Engineer: A phenylalanine on one of the target's helices lies against two binder helices at once. The target is a Bacillales transcriptional regulator with an XRE-family helix-turn-helix domain, and the binder is a 93-residue minibinder.

Target sequence: MKAEEFGKYLRELRKKNNMTLRQLSLYSNVSHPYLSQLENGKKAIPSANVLKKISKGLKVSHELLMQKAGYIDTDTETEKRFNELINDPQTDLMFKDWDKMNEEQREEALQMLKFILYKGENDS

Starting design: MTENEKVVLEKELLIADLIYFVLRLKAAYKESDKKEMEKAFDKFLETEIKAMKKHEELEKRGLDKEADQLAKILKAAINAAYNYRDKFIKANN

Computed backbone of the complex, before any changes:
């Protein structure tokens, strides 16, 4: 369940960096067979030390990789507000033409997003 | 605009892109649109990589509040994105 999801995530992240398993093995100093089995969901979530090596090999934040592996809990309030934002029909309207917006329109939308995302922190 | 202000603006634009692609994933799931699901998820992954690199840059610049904000939102966005993709896969098996 969690291990399979982490393995898929790791594979997708590696491929998006245009990196082979052999390159990741070389850069992370983690064995190629272990990485292969991990990506295929046949290994448990790696230890913090192994994750540190993998994050160095991928050139990504160790803290973020630890969060995805489940070692660091997400902020439940931020997750709640994010999900509320995603499920709010007003957000769909705000982003309807996001790809077509000019810089001024995008900056205006950003101000509305910040207001919605942090409204619990700005009791006015 | 200072260099730090530009980096913060770039972070905010990445947050907006994360939200945008999660919304596209949600719509693709609800419409059972396989092509859109695949396209939106690829774009989400590209944006995720950029956001991870931006987080590291914010930390190196000592912009700890902005880095923390990005990390929390990124994790929430990742959870939402994978939830819609996983639900899509289950619904189409």
């Amino acid at each position: 369940m969690k291990a399979e999801e982490f393995g898929k995530y790791l594979r997708e992240l590696r491929k998006k960096n245009n990196m082979t398993l052999r390159q990741l093995s070389l850069y992370s100093n983690v064995s190629h067979p272990y990485l292969s089995q991990l990506e295929n969901g046949k290994k448990a979530i790696p230890s913090a030390n192994v994750l540190k090596k993998i994050s160095k090999g991928l050139k990504v934040s160790h803290e973020l990789l630890m969060q995805k592996a489940g070692y660091i809990d997400t902020d439940t309030e931020t997750e709640k507000r994010f999900n509320e934002l995603i499920n709010d029909p007003q957000t769909d309207l705000m982003f309807k033409d996001w790809d077509k917006m000019n810089e001024e329109q995008r900056e205006e939308a950003l101000q509305m997003l910040k207001f919605i995302l942090y409204k619990g922190e700005n009791d006015s | 605009m200072t260099e730090n202000e530009k980096v913060v603006l770039e972070k905010e634009l990445l947050i907006a892109d994360l939200i945008y692609f999660v919304l596209r994933l949600k719509a693709a799931y609800k419409e059972s649109d396989k092509k859109e699901m695949e396209k939106a998820f690829d774009k989400f992954l590209e944006t995720e990589i950029k956001a991870m690199k931006k987080h590291e840059e914010l930390e190196k610049r000592g912009l700890d509040k902005e880095a923390d904000q990005l990390a929390k939102i990124l994790k929430a966005a990742i959870n939402a994105a994978y939830n819609y993709r996983d639900k899509f896969i289950k619904a189409n098996n």

What surrounds that residue?

Analyst: The structures and binding effects here are all computed predictions, not measurements. The phenylalanine is target F82, met by binder helices 1 and 3. Helix 1 also covers target F95 and W98, while helix 2 lies across target Y9, L13 and K16.

Engineer: What does Q69R+Y82Q do in helix 3?

Analyst: Predicted affinity rises. R69 keeps the contact with target Y118 and adds a salt bridge to E121, which plausibly helps. Binder position 82 leaves target Y9 and E12 for L64, and the pose shifts, pairing binder D42 with target K59. Both replacements carry forward.

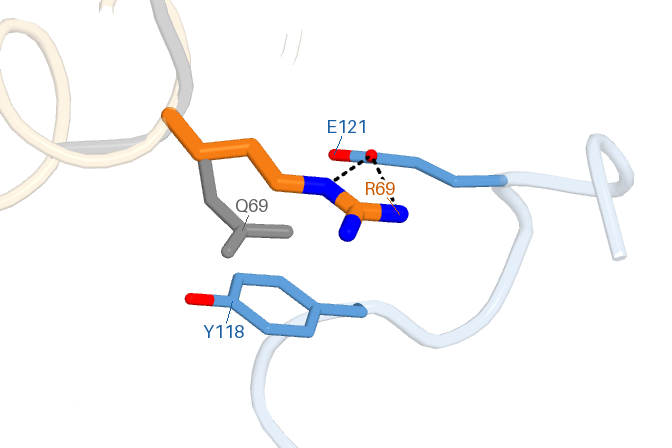
Q69R near target Y118 and E121, with the old side chain gray, the new one orange and target residues blue. These views use one predicted model apiece and draw its polar contacts as dashes; a bond that most other predictions lack is treated as absent in the text.

Engineer: And D42E+L45Y+E48D, in helix 2?

Analyst: That gives a predicted loss against the best design so far. E42 drops the salt bridge to target K59 despite keeping its charge. Y45 trades target S61 for V60, and D48 still hydrogen-bonds to S61 but no longer packs there. Side-chain length may matter along this loop.

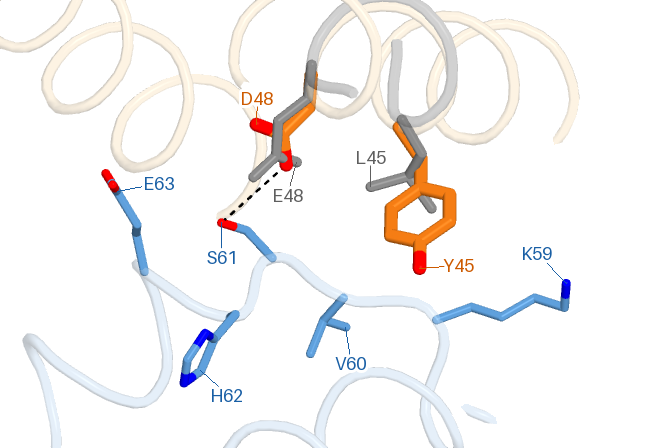
L45Y and E48D beside target K59, V60 and S61.

Engineer: How does Y20E+Q82F fare?

Analyst: The calculation disfavors it. In helix 1, E20 keeps target F95 but loses W98 and the hydrogen bond to D99, probably an awkward neighbor for another acid. The binder's new F82 swaps target L64 for Y9.

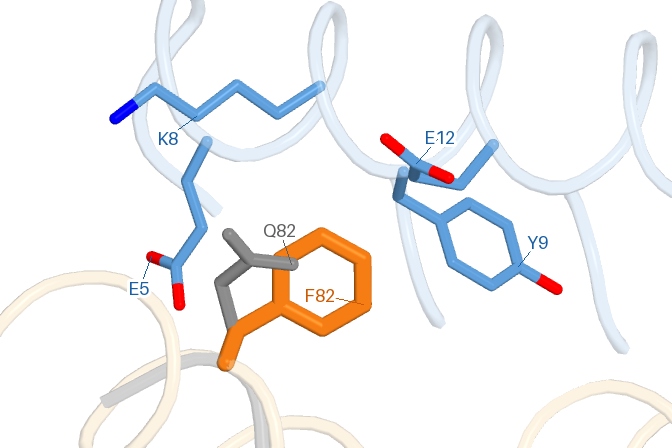
Q82F with target Y9 and E12.

Engineer: What about K11R+D17S+A80S?

Analyst: Predicted affinity is essentially unchanged, so the variant is not adopted. R11 and S17 give up hydrogen bonds to target Y118 and W98, while S80 rests on target F82 as alanine does. Those bonds may be dispensable, or offset by a new one between binder Y84 and target N87.

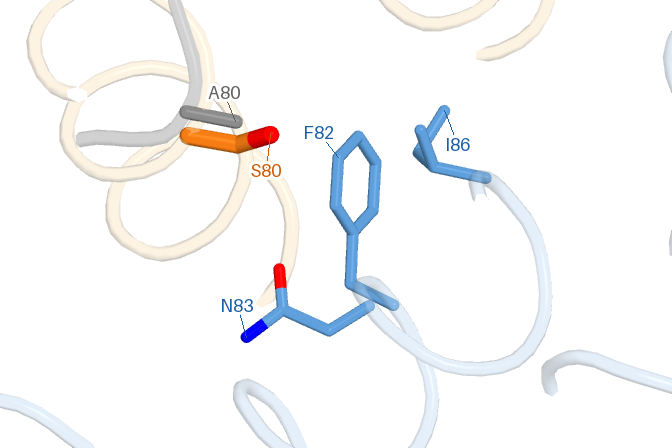
A80S beside target F82, N83 and I86.

Engineer: What happens with K72Q+I73Y+A76W?

Analyst: Predicted affinity falls. Q72 lets go of target D75 and T78. Y73 reaches the backbone of target L117 and W76 adds T78, but the pose shifts and binder V22 leaves target F82. The two large rings may crowd this part of helix 3.

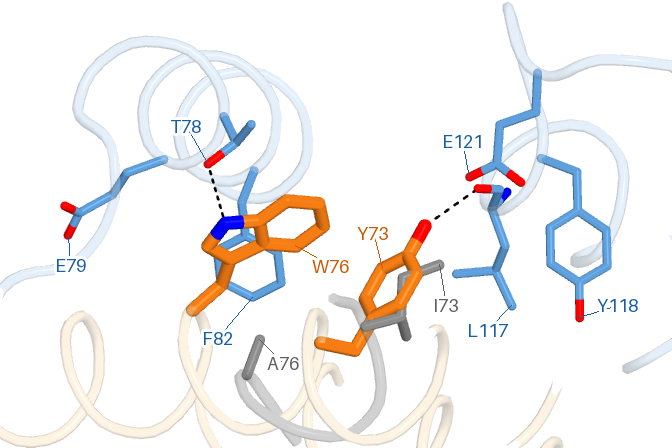
I73Y and A76W among target T78, E79, F82 and L117.

Engineer: And L13S+V22T+E48D?

Analyst: The result is a predicted loss. Binder S13 only grazes target L110, where leucine supplies a hydrophobic contact, and T22 keeps target F82 and I86. D48 moves from target S61 to Y9 as the pose shifts, and helix 2 loses its hold on target K59.

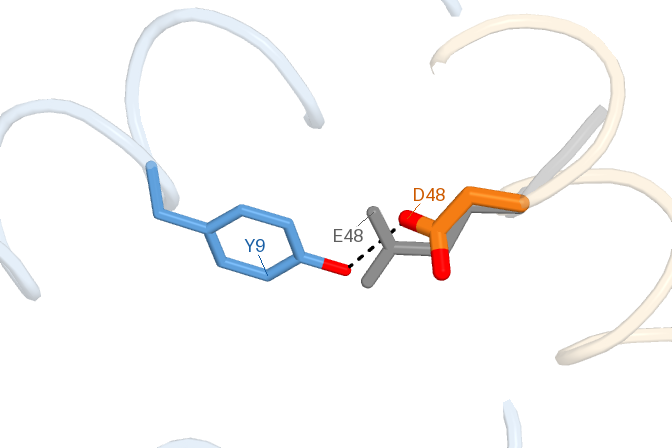
E48D with target Y9.

Engineer: How about E12S+R69I+A76H?

Analyst: Predicted affinity falls sharply. Binder S12 keeps target L110 but loses K114 and Y118, and I69 cannot pair with target E121. H76 gains hydrogen bonds to target T78 and the E79 backbone, apparently too little compensation. Binder V22 again leaves target F82.

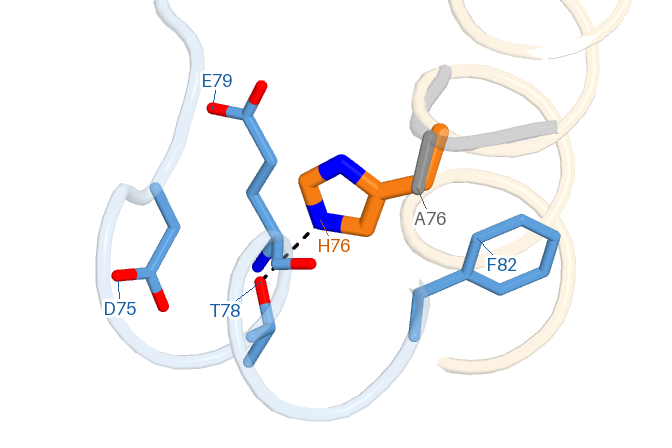
A76H near target T78, E79 and F82.

Engineer: What comes of K72M+A76E+R85A?

Analyst: It is disfavored by the calculation. M72 loses target D75, and E76 hydrogen-bonds to target T74 but puts a negative charge beside E79. A85 gives up arginine's hydrogen bonds to target N17 and the K59 backbone. The pose shifts, and any of these could contribute.

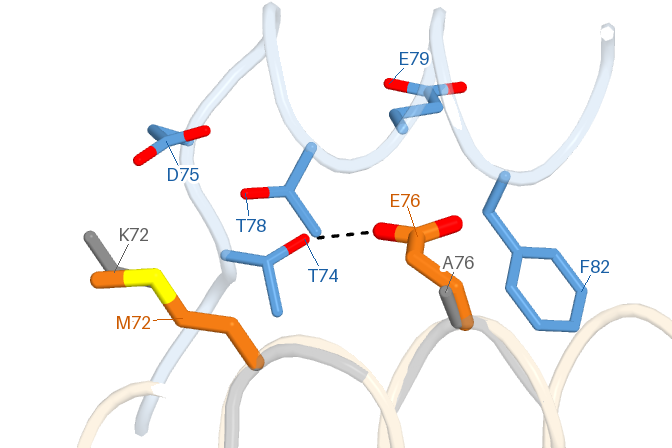
A76E and K72M beside target T74, D75, T78 and E79.

Engineer: What does E12L+E48L do?

Analyst: It brings a predicted loss. Binder L12 retains target L110 but loses K114 and the hydrogen bond to Y118. L48 cannot hydrogen-bond to target S61 and only brushes L64. Leucine seems a poor stand-in where glutamate meets a hydroxyl group.

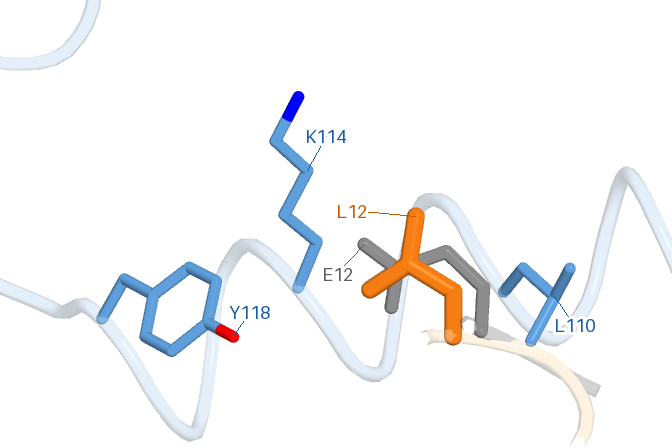
E12L with target L110, K114 and Y118.

Engineer: And A16G+Y20N+I73T?

Analyst: The calculation favors it, and it becomes the best design so far. Binder G16 largely withdraws from target F95 and W98, and T73 keeps target F82 but leaves Y118. N20 loses target F95 yet, unlike the earlier glutamate, retains W98 and the hydrogen bond to D99. Smaller side chains may ease the fit, but the contacts do not clearly explain the gain.

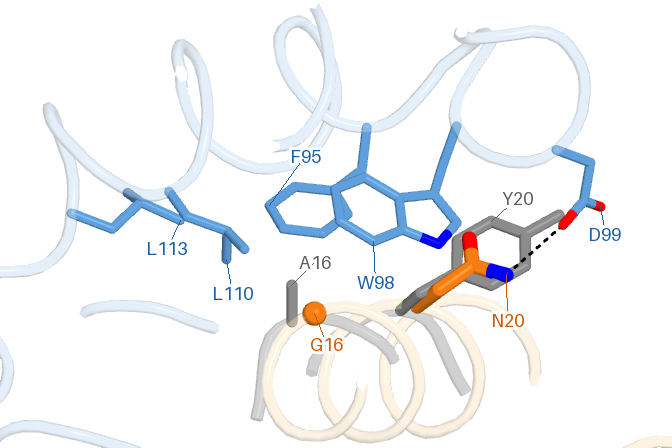
Y20N and A16G facing target F95, W98 and D99.

Engineer: From there, how does G16T+V22Y+R69L fare?

Analyst: There is a large predicted loss. T16 packs against target F95, W98 and L113, but Y22 loses target F82 and L69 loses the salt bridge to target E121. The pose shifts, pulling binder L23 and K26 off target I86. Added bulk may displace helix 1.

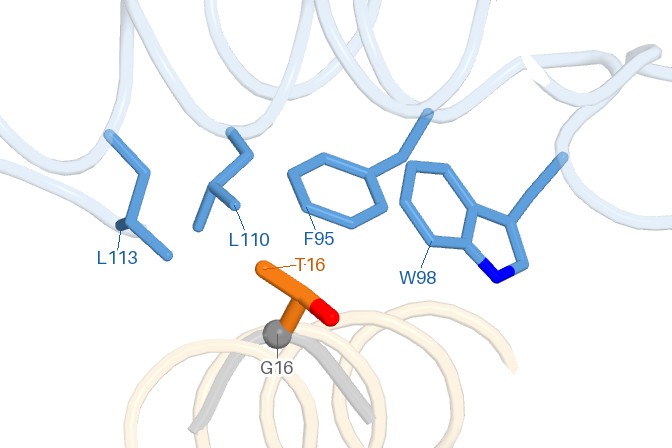
G16T among target F95, W98, L110 and L113.

Engineer: What about I19T+K72N+R85D?

Analyst: Predicted affinity drops. The smaller, more polar T19 keeps target F95 but exchanges F82 for L113. N72 loses the salt bridge that lysine now makes with target D75, and D85 has no lasting partner. The pose shifts too, so no single cause stands out.

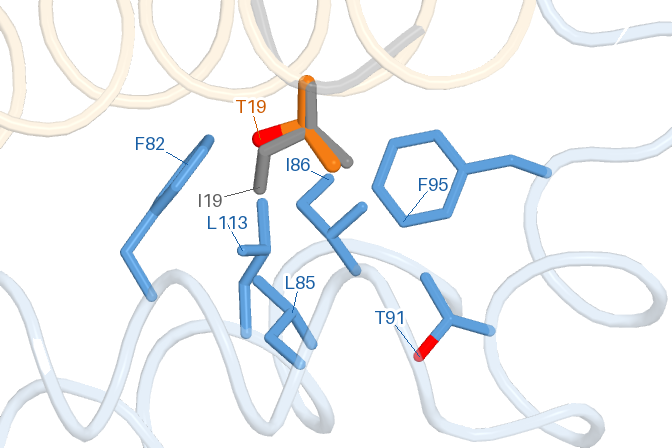
I19T near target F82, F95 and L113.

Engineer: And A77E+N79D?

Analyst: The calculation strongly disfavors it and yields no reliable pose, so the new contacts are unknown. Binder A77 sits against target F82, and N79 hydrogen-bonds to target Q67 and E79. Placing one acid against an aromatic ring and another beside a glutamate is plausibly costly.

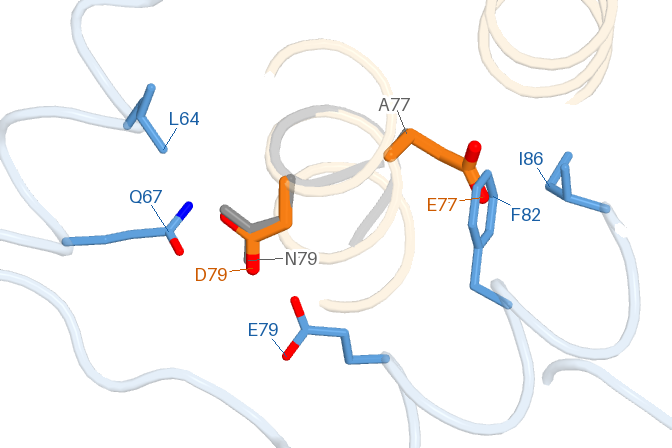
N79D and A77E overlaid on the earlier pose, with target Q67, E79 and F82.

Engineer: What happens with L9Y+R24K+K75L?

Analyst: This is a predicted gain, and all three carry forward. Binder Y9 keeps target E107 and adds a hydrogen bond to E103. K24 forms a salt bridge with target D99, which arginine scarcely reaches. L75 gives up a hydrogen bond to the target D73 backbone but adds T74 to its contacts with Q67 and I72. Each could help, though none is tested alone.

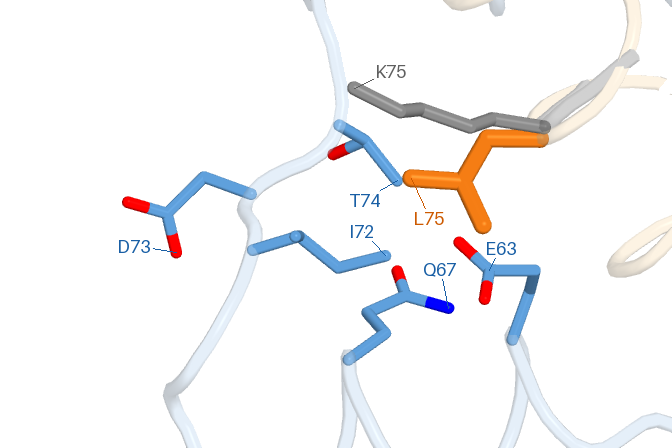
K75L beside target Q67, I72, D73 and T74.

Engineer: How about A77V+A80G+R85I?

Analyst: Predicted affinity falls steeply. V77 still touches target F82, but G80 hardly does, and binder I19 and T73 lose that ring too. I85 forfeits the hydrogen bonds to target N17 and the K59 backbone. The two alanines may be well sized for the ring, though losing arginine could also account for the drop.

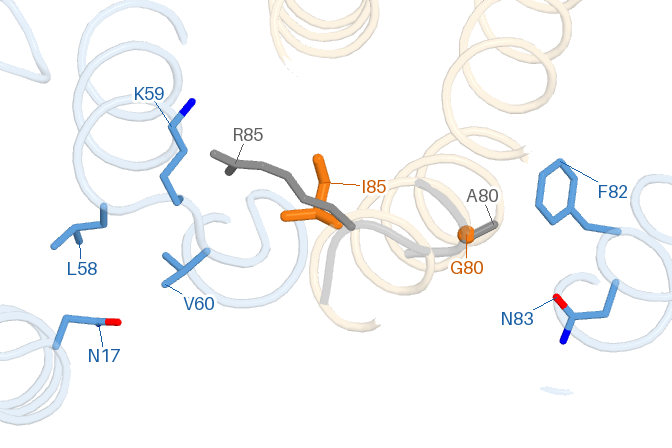
R85I and A80G with target N17, K59 and F82.

Engineer: And E48A+Q82R?

Analyst: The predicted loss is large. A48 cannot hydrogen-bond to target S61, and R82 leaves target L64, ending up just within reach of K68, a like charge. The pose shifts, and binder D42 and L45 lose target K59, suggesting that these loop contacts depend on one another.

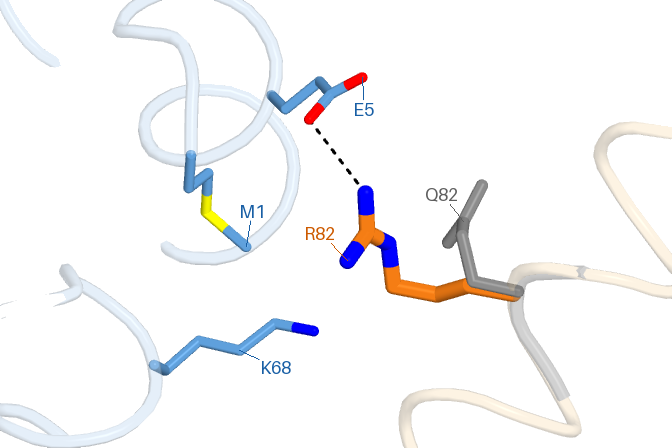
Q82R with target M1, E5 and K68.

Engineer: Which design comes out best overall?

Analyst: The one combining Q69R+Y82Q, A16G+Y20N+I73T and L9Y+R24K+K75L. It shows a large predicted gain over the start, and its modelled interface is confident.

Final design: MTENEKVVYEKELLIGDLINFVLKLKAAYKESDKKEMEKAFDKFLETEIKAMKKHEELEKRGLDKEADRLAKTLLAAINAAQNYRDKFIKANN

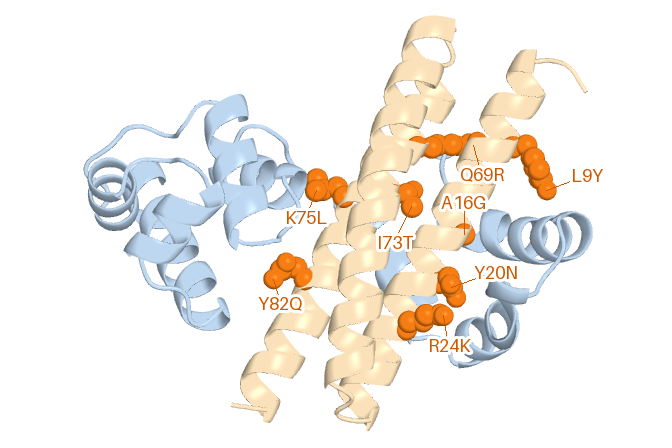
The final complex, with the target pale blue, the binder pale orange and the side chains that differ from the start as orange spheres.

Engineer: So what does this target want from a binder?

Analyst: The predictions favor compact side chains around target F82: binder I19, V22, T73 and alanines 76, 77 and 80, though serine appears tolerated at 80. Binder I19 and L23 cover target F95, while the small G16 and neutral N20 face W98.

Around that core they favor matched polar partners. Binder K24, R69 and K72 pair with target D99, E121 and D75. Binder Y9, E12 and N79 hydrogen-bond to target E103, Y118 and Q67. Binder D42, E48 and R85 hold the target loop from K59 to S61, with binder Q82 on nearby L64.

They disfavor variants that put bulk around target F82, add acids near target E79 or D99, or replace binder E12, E48, R69, K72 or R85. Because the replacements always come in groups, each single-position preference remains an inference.